The target is a DUF4398 domain-containing protein from Pseudomonas.

Target sequence: MPTKAPVKPLDQRALEAETRASLWLADGNQAREAGRTVKAERCFQKAQFWLDRANLLSDQAERPGPAQ

Starting nanobody, numbered sequentially along the chain: EVQLVESGGGLVQPGGSLRLSCAASRFKLYTLQTYWVRQAPGKGLEWVSEISKGRGTTKYPDSVKGRFTISRDNAKNTLYLQMNSLRPEDTAVYYCAATISSSPRARETLNFQYRGQGTLVTVSS

Co-folded model of the target and the binder:
């Protein structure tokens, strides 16, 4: 019985990571506008984490092999 | 606490060159789609260059292709626009801009998640 969930395509995972980064960015901006500086900074750190993830996944999806 | 700061604008004669810089803080430009856009006096916003996150693929509209070059220095977290063969119609406030999404929708709709305050370029005799 296979218990391993299917792995999503890299481009779909990259889009999901972009979405998560966008949500953390929006939360950070909202916190900054409300004067909640510590919360805003924490949100921005999380946004950068998901930006790093999205970039890695996008690069892997765009590299079918070295150009000849 | 500034995210994107443009500099390098000024007055230049037609045919001249100018290099704009955009220093970024807080976020790594390497992980963002980044752009230069401009707004001439009394006109709407116009996209003039794009460099992709990561790999750094560049794109330009026909109006500036061959004259403008976008580049990114990841170590300095800085975006550049080299503008050559400047014309009076290049007079505008130039903004650097960024989006999280790699979709072309941002440059098609001119909606960016980040945009600096701009630097003025005037091309005049």
């Amino acid at each position: 019985m296979p218990t391993k969930a299917p792995v999503k395509p890299l481009d779909q995972r990259a889009l999901e990571a972009e979405t998560r980064a966008s949500l953390w960015l929006a939360d950070g901006n909202q916190a900054r506008e409300a004067g909640r500086t510590v919360k805003a900074e924490r949100c921005f750190q999380k946004a950068q984490f998901w930006l790093d993830r999205a970039n890695l996944l996008s690069d892997q999806a765009e590299r079918p092999g070295p150009a000849q | 606490e500034v995210q994107l700061v443009e500099s390098g604008g000024g007055l230049v004669q037609p045919g001249g060159s100018l290099r704009l810089s955009c220093a970024a803080s807080r976020f790594k430009l390497y992980t963002l789609q980044t752009y230069w856009v401009r707004q001439a006096p009394g006109k709407g916003l116009e996209w003039v260059s794009e460099i992709s996150k990561g790999r750094g693929t560049t794109k330009y509209p026909d109006s500036v292709k061959g004259r403008f070059t976008i580049s990114r220095d990841n170590a300095k977290n800085t975006l550049y626009l080299q503008m050559n063969s400047l014309r009076p119609e290049d007079t505008a406030v130039y903004y650097c801009a960024a989006t999280i999404s790699s979709s072309p929708r941002a440059r098609e709709t001119l909606n960016f998640q980040y945009r600096g305050q701009g630097t003025l370029v005037t091309v005049s005799s």

Every structure and every verdict on binding here was computed, not measured in an experiment.

## Trial 1: Position 100

The first swap put asparagine in place of Ile100, a binder CDR3 residue that lay against target Glu18, Ala21, Ser22, Leu25 and Leu51. Computed binding went down sharply, and the variant could not be placed reliably on the target. A polar amide was probably a poor substitute for a branched hydrocarbon on this largely nonpolar helical patch.

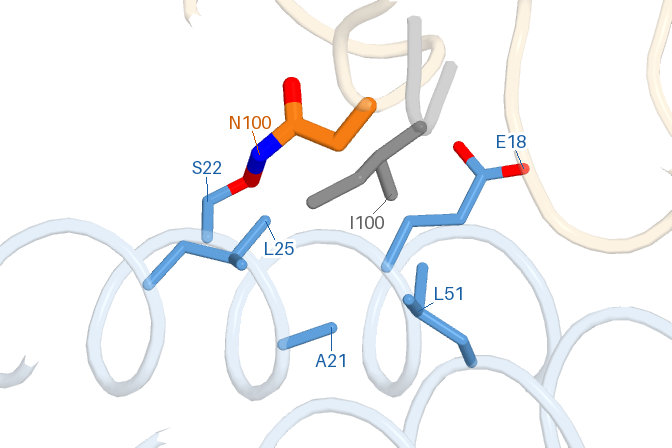
Asparagine (orange) in place of binder Ile100 (gray), with target Glu18, Ala21, Ser22, Leu25 and Leu51 in blue. Dashes in these pictures mark polar contacts in a single prediction; only those that persist from model to model count as bonds in the text.

## Trial 2: Position 31

Tyrosine went in place of Thr31 in the binder's CDR1, where threonine hydrogen-bonded to target Gln48 and rested against Leu51 and Asp52. The swap was predicted to be strongly deleterious. No dependable binding geometry emerged, suggesting that the ring was too large for the space against the helix.

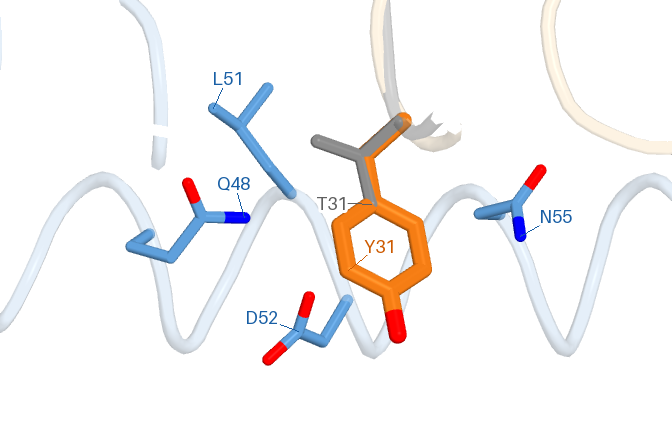
Tyrosine in place of Thr31, superposed on the baseline pose, with target Gln48, Leu51, Asp52 and Asn55.

## Trial 3: Position 26

The binder's Arg26 formed a salt bridge with target Glu41 and leaned on Phe44. With glutamate in its place, the nanobody was predicted to bind worse. Glu26 only grazed target Phe44 and Gln48, and the likely cost was trading a favorable charge pair for a second acid near Glu41.

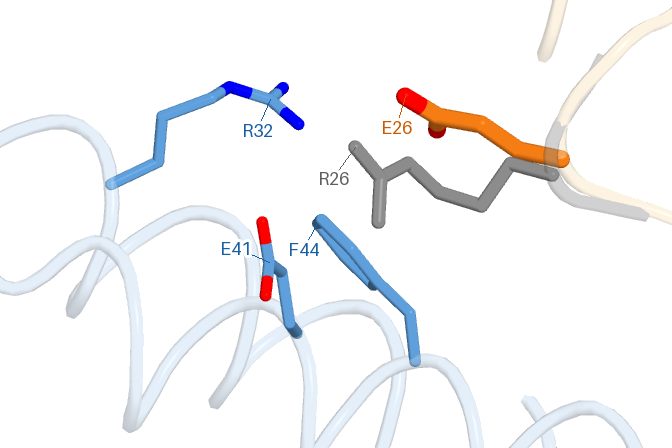
Glutamate in place of Arg26, with target Arg32, Glu41 and Phe44.

## Trial 4: Position 31

Next came histidine in place of Thr31, the binder's contact with target Gln48, Leu51 and Asp52. This variant underperformed badly in silico and gave no trustworthy pose. Histidine can form hydrogen bonds, so its size and shape seemed the likelier problem, as with tyrosine.

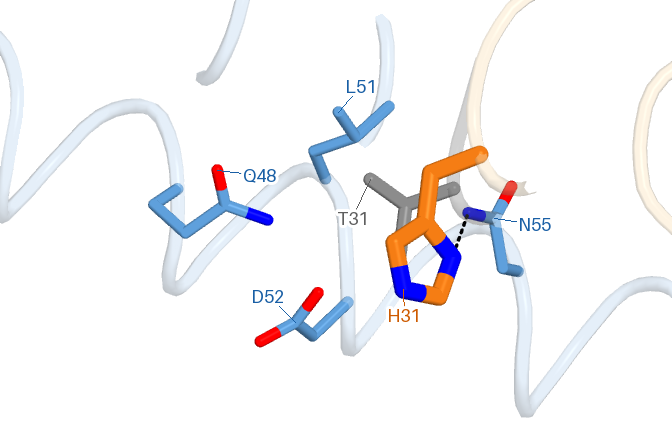
Histidine in place of Thr31, beside target Gln48, Leu51, Asp52 and Asn55.

## Trial 5: Position 32

Glutamine was tried in place of Leu32, a CDR1 residue touching target Leu51. The result was expected to be a much weaker binder, and its placement was uncertain. Target Leu51 also met binder Phe27, Thr31 and Ile100 in the baseline, so the amide may have disturbed a shared hydrophobic cluster.

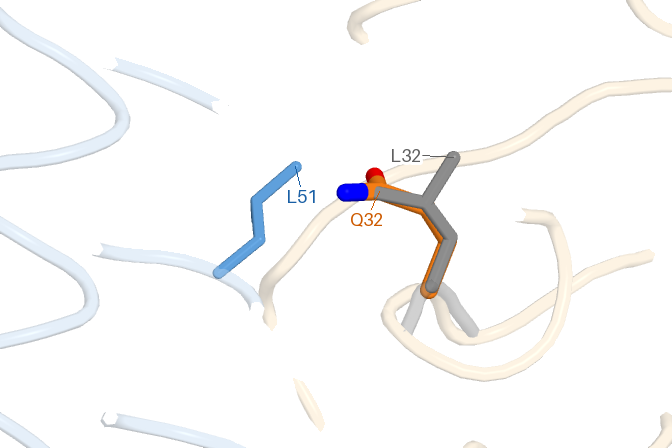
Glutamine in place of Leu32, overlaid on the baseline pose, with target Leu51.

## Trial 6: Position 113

This trial put leucine in place of Gln113, a CDR3 residue that only brushed target Ser22. The swap was predicted to be beneficial, and the variant became the baseline. Leu113 made no persistent contact with the target in this model, so its contacts did not explain the gain.

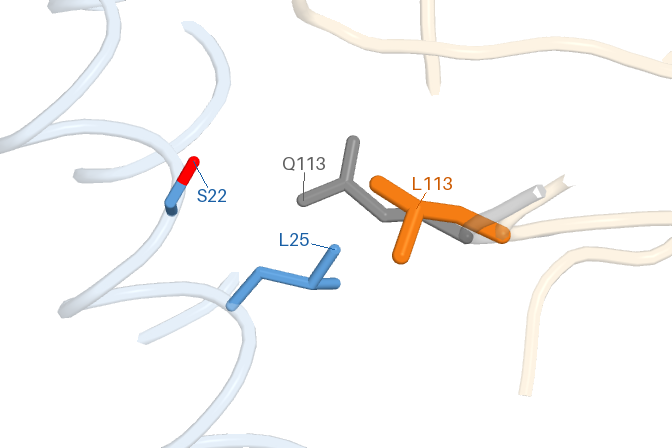
Leucine in place of Gln113, with target Ser22 and Leu25.

## Trial 7: Position 53

In the binder's CDR2, asparagine went in place of Lys53, the salt-bridge partner of target Glu18. Computed binding fell steeply, with no convincing arrangement of the complex. Being short and neutral, asparagine presumably could replace neither the reach nor the charge of lysine.

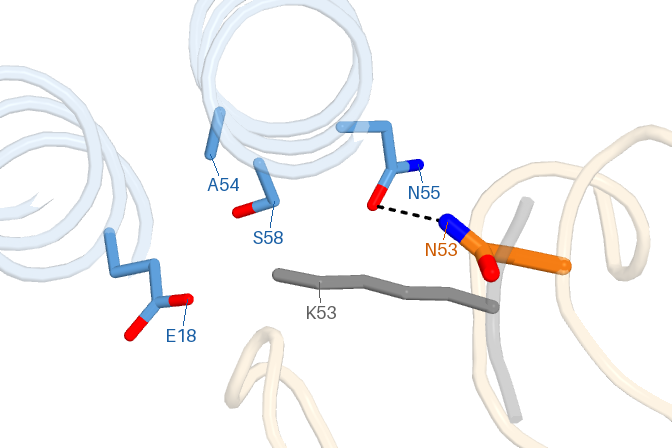
Asparagine in place of Lys53, with target Glu18, Ala54, Asn55 and Ser58.

## Trial 8: Position 100

Leucine was put in place of binder Ile100, which in this baseline touched target Glu18, Ala21, Ser22 and Leu51. The variant was predicted to bind far worse. Leu100 reached target Leu25 and kept the other contacts except Glu18, while binder Arg55 no longer sat near the like-charged target Arg63. These shifts hardly explained so large a loss, but the site or the loop may depend on isoleucine's particular shape.

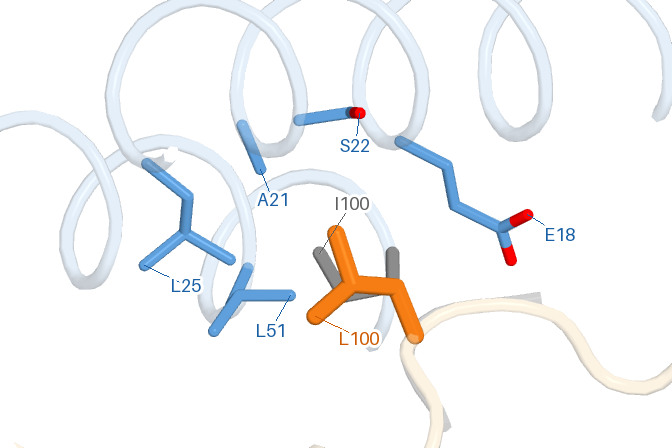
Leucine in place of Ile100, among target Glu18, Ala21, Ser22, Leu25 and Leu51.

## Trial 9: Positions 99 and 113

Two CDR3 swaps came together, serine in place of Thr99 and glutamine in place of Leu113. Neither old residue had a lasting contact with the target. The pair underperformed in silico, so Leu113 stayed. The loss came even though Gln113 hydrogen-bonded to target Ser22 and binder Arg55 was clear of target Arg63. Undoing the earlier leucine swap plausibly contributed, although Ser99 may also have mattered.

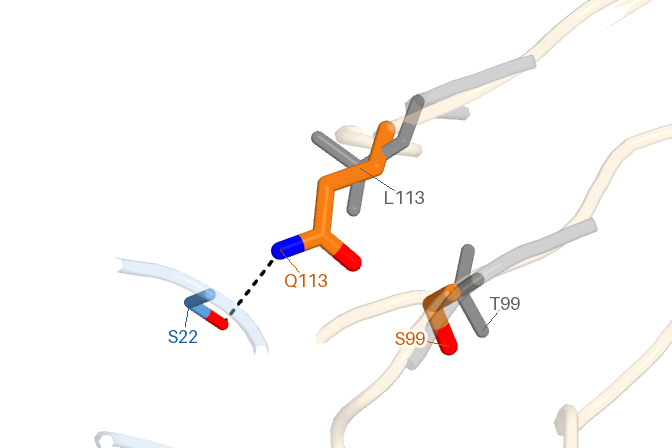
Glutamine in place of Leu113 and serine in place of Thr99, with target Ser22.

## Trial 10: Position 53

Arginine went in place of binder Lys53, which was paired with target Glu18. The swap was predicted to be neutral and was not kept. Arg53 preserved the salt bridge, lay against target Glu18 and Ala54, and hydrogen-bonded to Ser58. Taken with the asparagine result, this suggested that a positive charge reaching Glu18 mattered more than added contacts.

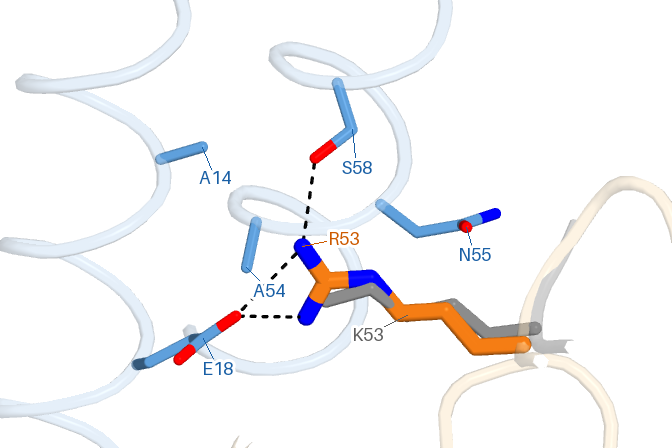
Arginine in place of Lys53, with target Glu18, Ala54, Asn55 and Ser58.

## Trial 11: Positions 27 and 31

CDR1 received methionine in place of Phe27 and phenylalanine in place of Thr31. Phe27 had nestled among target Leu25, Phe44, Ala47, Gln48 and Leu51, while Thr31 hydrogen-bonded to Gln48. The combination was predicted to be highly deleterious, and no reliable complex was found. A ring at position 31 had already fared poorly twice, so the cost of methionine itself remained unknown.

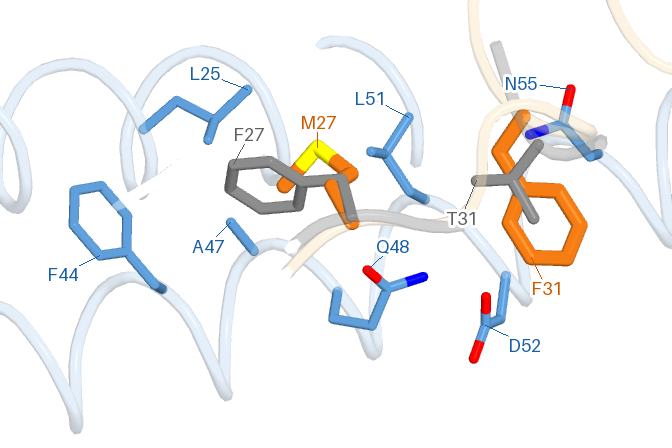
Methionine in place of Phe27 and phenylalanine in place of Thr31, with target Leu25, Phe44, Gln48, Leu51 and Asp52.

## Trial 12: Position 30

Leucine was tried in place of Tyr30, a CDR1 residue in glancing contact with target Asn55. Computed binding went up, and Leu30 joined Leu113 in the baseline. The leucine touched Asn55 just as lightly, leaving no direct explanation. An effect on how the loop sat was one possibility.

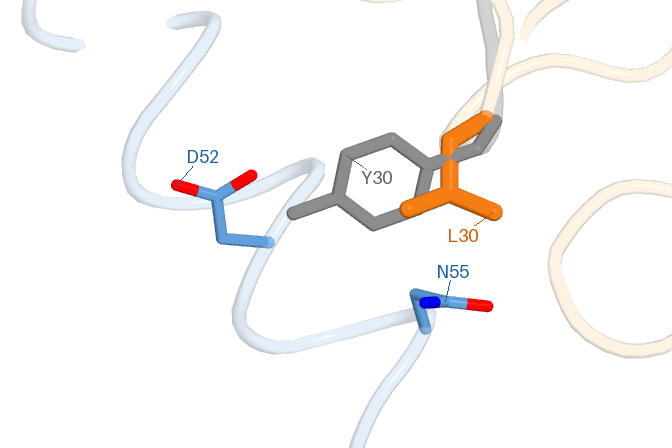
Leucine in place of Tyr30, near target Asp52 and Asn55.

## Trial 13: Positions 100 and 102

This trial combined threonine in place of Ile100 with histidine in place of Ser102, both in CDR3. The isoleucine had contacted target Glu18, Ala21, Ser22 and Leu51, whereas the serine scarcely reached Glu18. The variant was expected to be a weaker binder.

Thr100 stayed against target Glu18 and Leu51 and hydrogen-bonded to Ser22, but lost Ala21. His102 hydrogen-bonded to target Glu18, while binder Lys53 exchanged its salt bridge with that residue for a hydrogen bond to target Ser58. The new bonds apparently did not repay the lost packing and charge pair, though neither swap could be blamed alone.

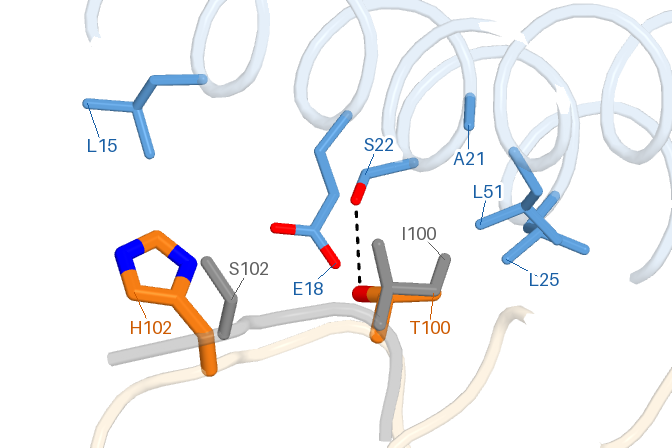
Threonine in place of Ile100 and histidine in place of Ser102, with target Glu18, Ala21, Ser22, Leu25 and Leu51.

## Trial 14: Positions 27 and 101

The binder took asparagine in place of Phe27 and tyrosine in place of Ser101. Phe27 had covered the target patch around Leu25, Phe44 and Leu51, and Ser101 had skimmed target Glu18. This design was predicted to bind much worse and had no well-defined pose. Removing the ring from a hydrophobic patch was a plausible cause, but the bulky tyrosine could also have interfered.

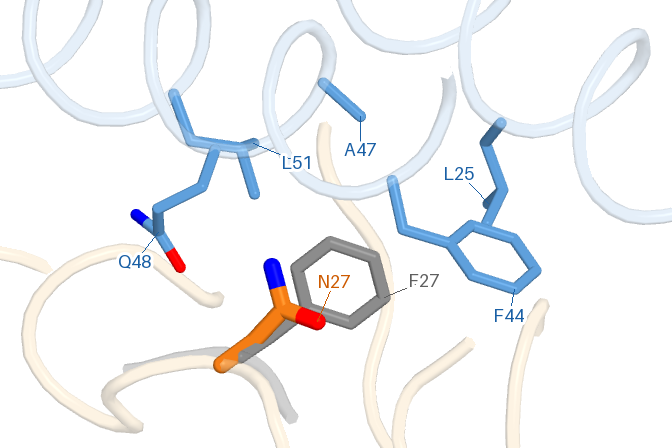
Asparagine in place of Phe27, superposed on the baseline pose, with target Leu25, Phe44, Ala47, Gln48 and Leu51.

## Trial 15: Positions 104 and 109

Serine in place of Pro104 and asparagine in place of Thr109 altered CDR3 residues that did not consistently meet the target. Computed binding was essentially unchanged, and the baseline stood. The new residues also stayed off the interface, probably explaining the tolerance, although binder Arg55 lost a contact with target Glu62.

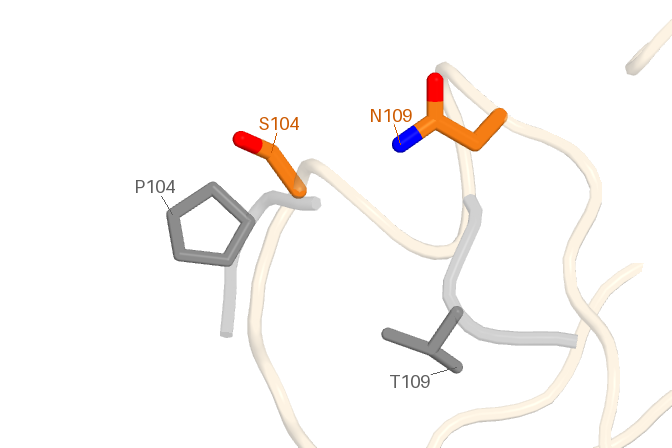
Serine in place of Pro104 and asparagine in place of Thr109, with no target residue near enough to show.

## Trial 16: Positions 26 and 54

Phenylalanine went in place of binder Arg26, the partner of target Glu41 and Phe44, and glutamine in place of binder Gly54, whose backbone hydrogen-bonded to target Asn55. The variant underperformed by a wide margin in silico. Phe26 still met target Phe44 but could form no salt bridge, while Gln54 hydrogen-bonded to target Asn55 and lay against it and Asp59. Losing the positive charge fitted the earlier glutamate result, though replacing a glycine may also have strained CDR2.

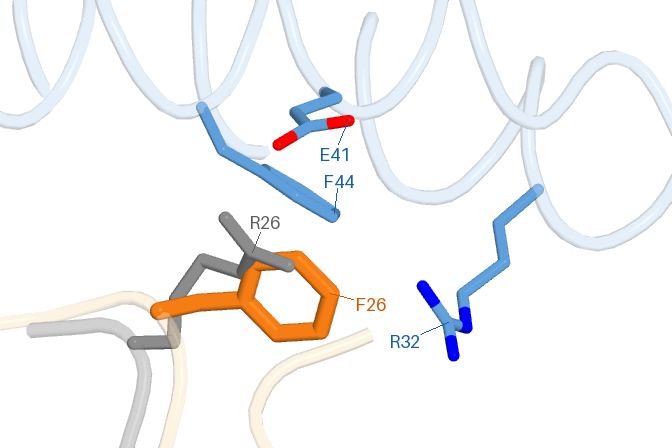
Phenylalanine in place of Arg26, with target Arg32, Glu41 and Phe44.

## Trial 17: Positions 53 and 106

Arginine in place of binder Lys53 returned, now with serine in place of Ala106 in CDR3. The lysine paired with target Glu18, and the alanine had no regular partner. Together the swaps were predicted to be neutral, and neither was carried forward. Arg53 kept the salt bridge, touched target Glu18, Ala54 and Asn55, and hydrogen-bonded to Ser58, while Ser106 remained unengaged. Again, retaining the charge seemed to be what counted.

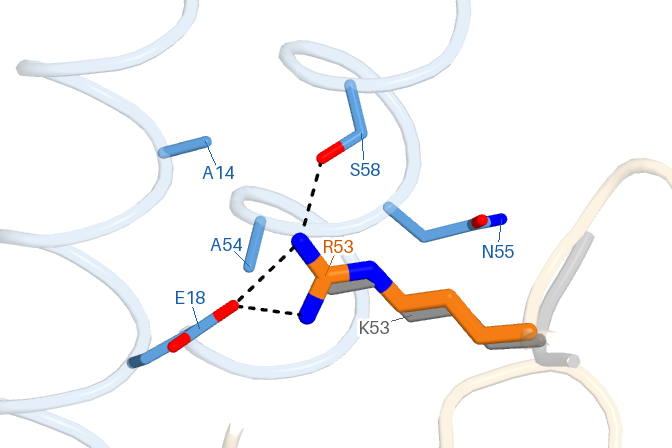
Arginine in place of Lys53, beside target Glu18, Ala54, Asn55 and Ser58.

## Trial 18: Positions 113 and 114

CDR3 received aspartate in place of Leu113 and phenylalanine in place of Tyr114. In this baseline, Leu113 rested on target Leu25 and Tyr114 just reached target Asn29. The pair outperformed the baseline in silico and was kept. Both new residues lay against target Leu25, and binder Ile100 regained its contact there. Closer packing around that leucine was a likely reason, perhaps helped by removing the tyrosine hydroxyl, but neither swap was tested alone.

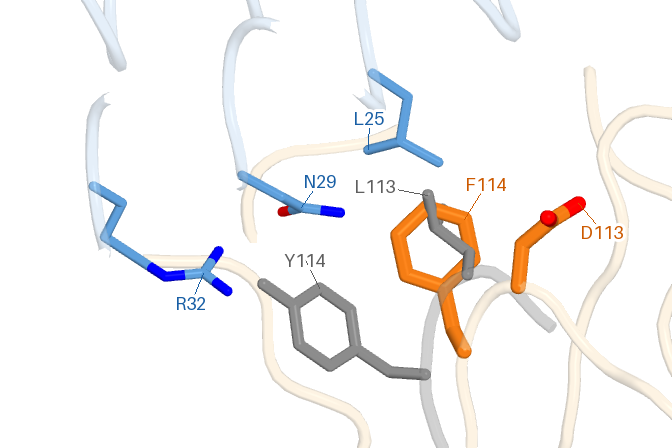
Aspartate in place of Leu113 and phenylalanine in place of Tyr114, with target Leu25, Asn29 and Arg32.

## The final design

The best design was that of trial 18, with leucine in place of Tyr30, aspartate in place of Gln113 and phenylalanine in place of Tyr114. It was predicted to bind far better than the starting nanobody, and its interface was modelled with confidence.

Final sequence: EVQLVESGGGLVQPGGSLRLSCAASRFKLLTLQTYWVRQAPGKGLEWVSEISKGRGTTKYPDSVKGRFTISRDNAKNTLYLQMNSLRPEDTAVYYCAATISSSPRARETLNFDFRGQGTLVTVSS

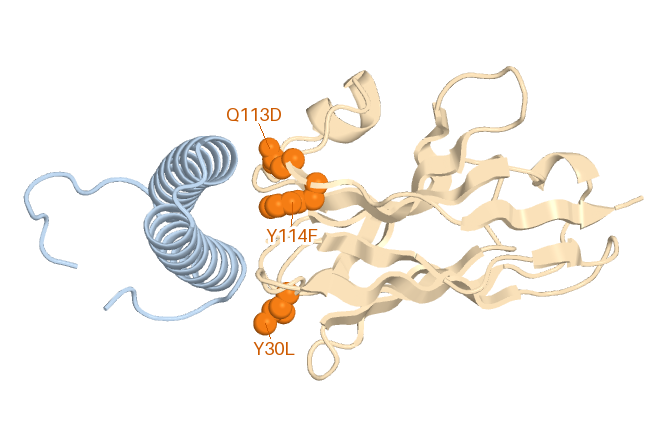
The whole final complex, with the target pale blue, the binder pale orange and the side chains that differ from the start as orange spheres.

## What this target wants

The predictions favored a hydrophobic center, with binder Phe27, Leu32 and Ile100 covering the helical surface around target Leu25 and Leu51. Position 100 did best with isoleucine, since even leucine was very costly, and position 32 preferred leucine to a polar amide. Phenylalanine at 27 looked worth keeping, although it was only replaced alongside other swaps. Next to this center, position 31 favored the small threonine, hydrogen-bonded to target Gln48.

Around the center, the models favored positive side chains facing the target's acids: arginine at binder position 26 for Glu41, and lysine or arginine at 53 for Glu18. Binder Lys28 paired with target Asp52 but was never varied. The final model also had hydrogen bonds from the backbone of binder Gly54 to target Asn55 and from binder Ser102 to target Glu18, neither tested in isolation.

The predicted gains came at the rim, from leucine at binder position 30 and from leucine at 113, later superseded by aspartate together with phenylalanine at 114. The predictions therefore favored adjusting the edges while avoiding rings at 31, polar replacements in the hydrophobic center and loss of the positive charge at 26 or 53. Extra hydrogen bonds were not, by themselves, a sign of better computed binding.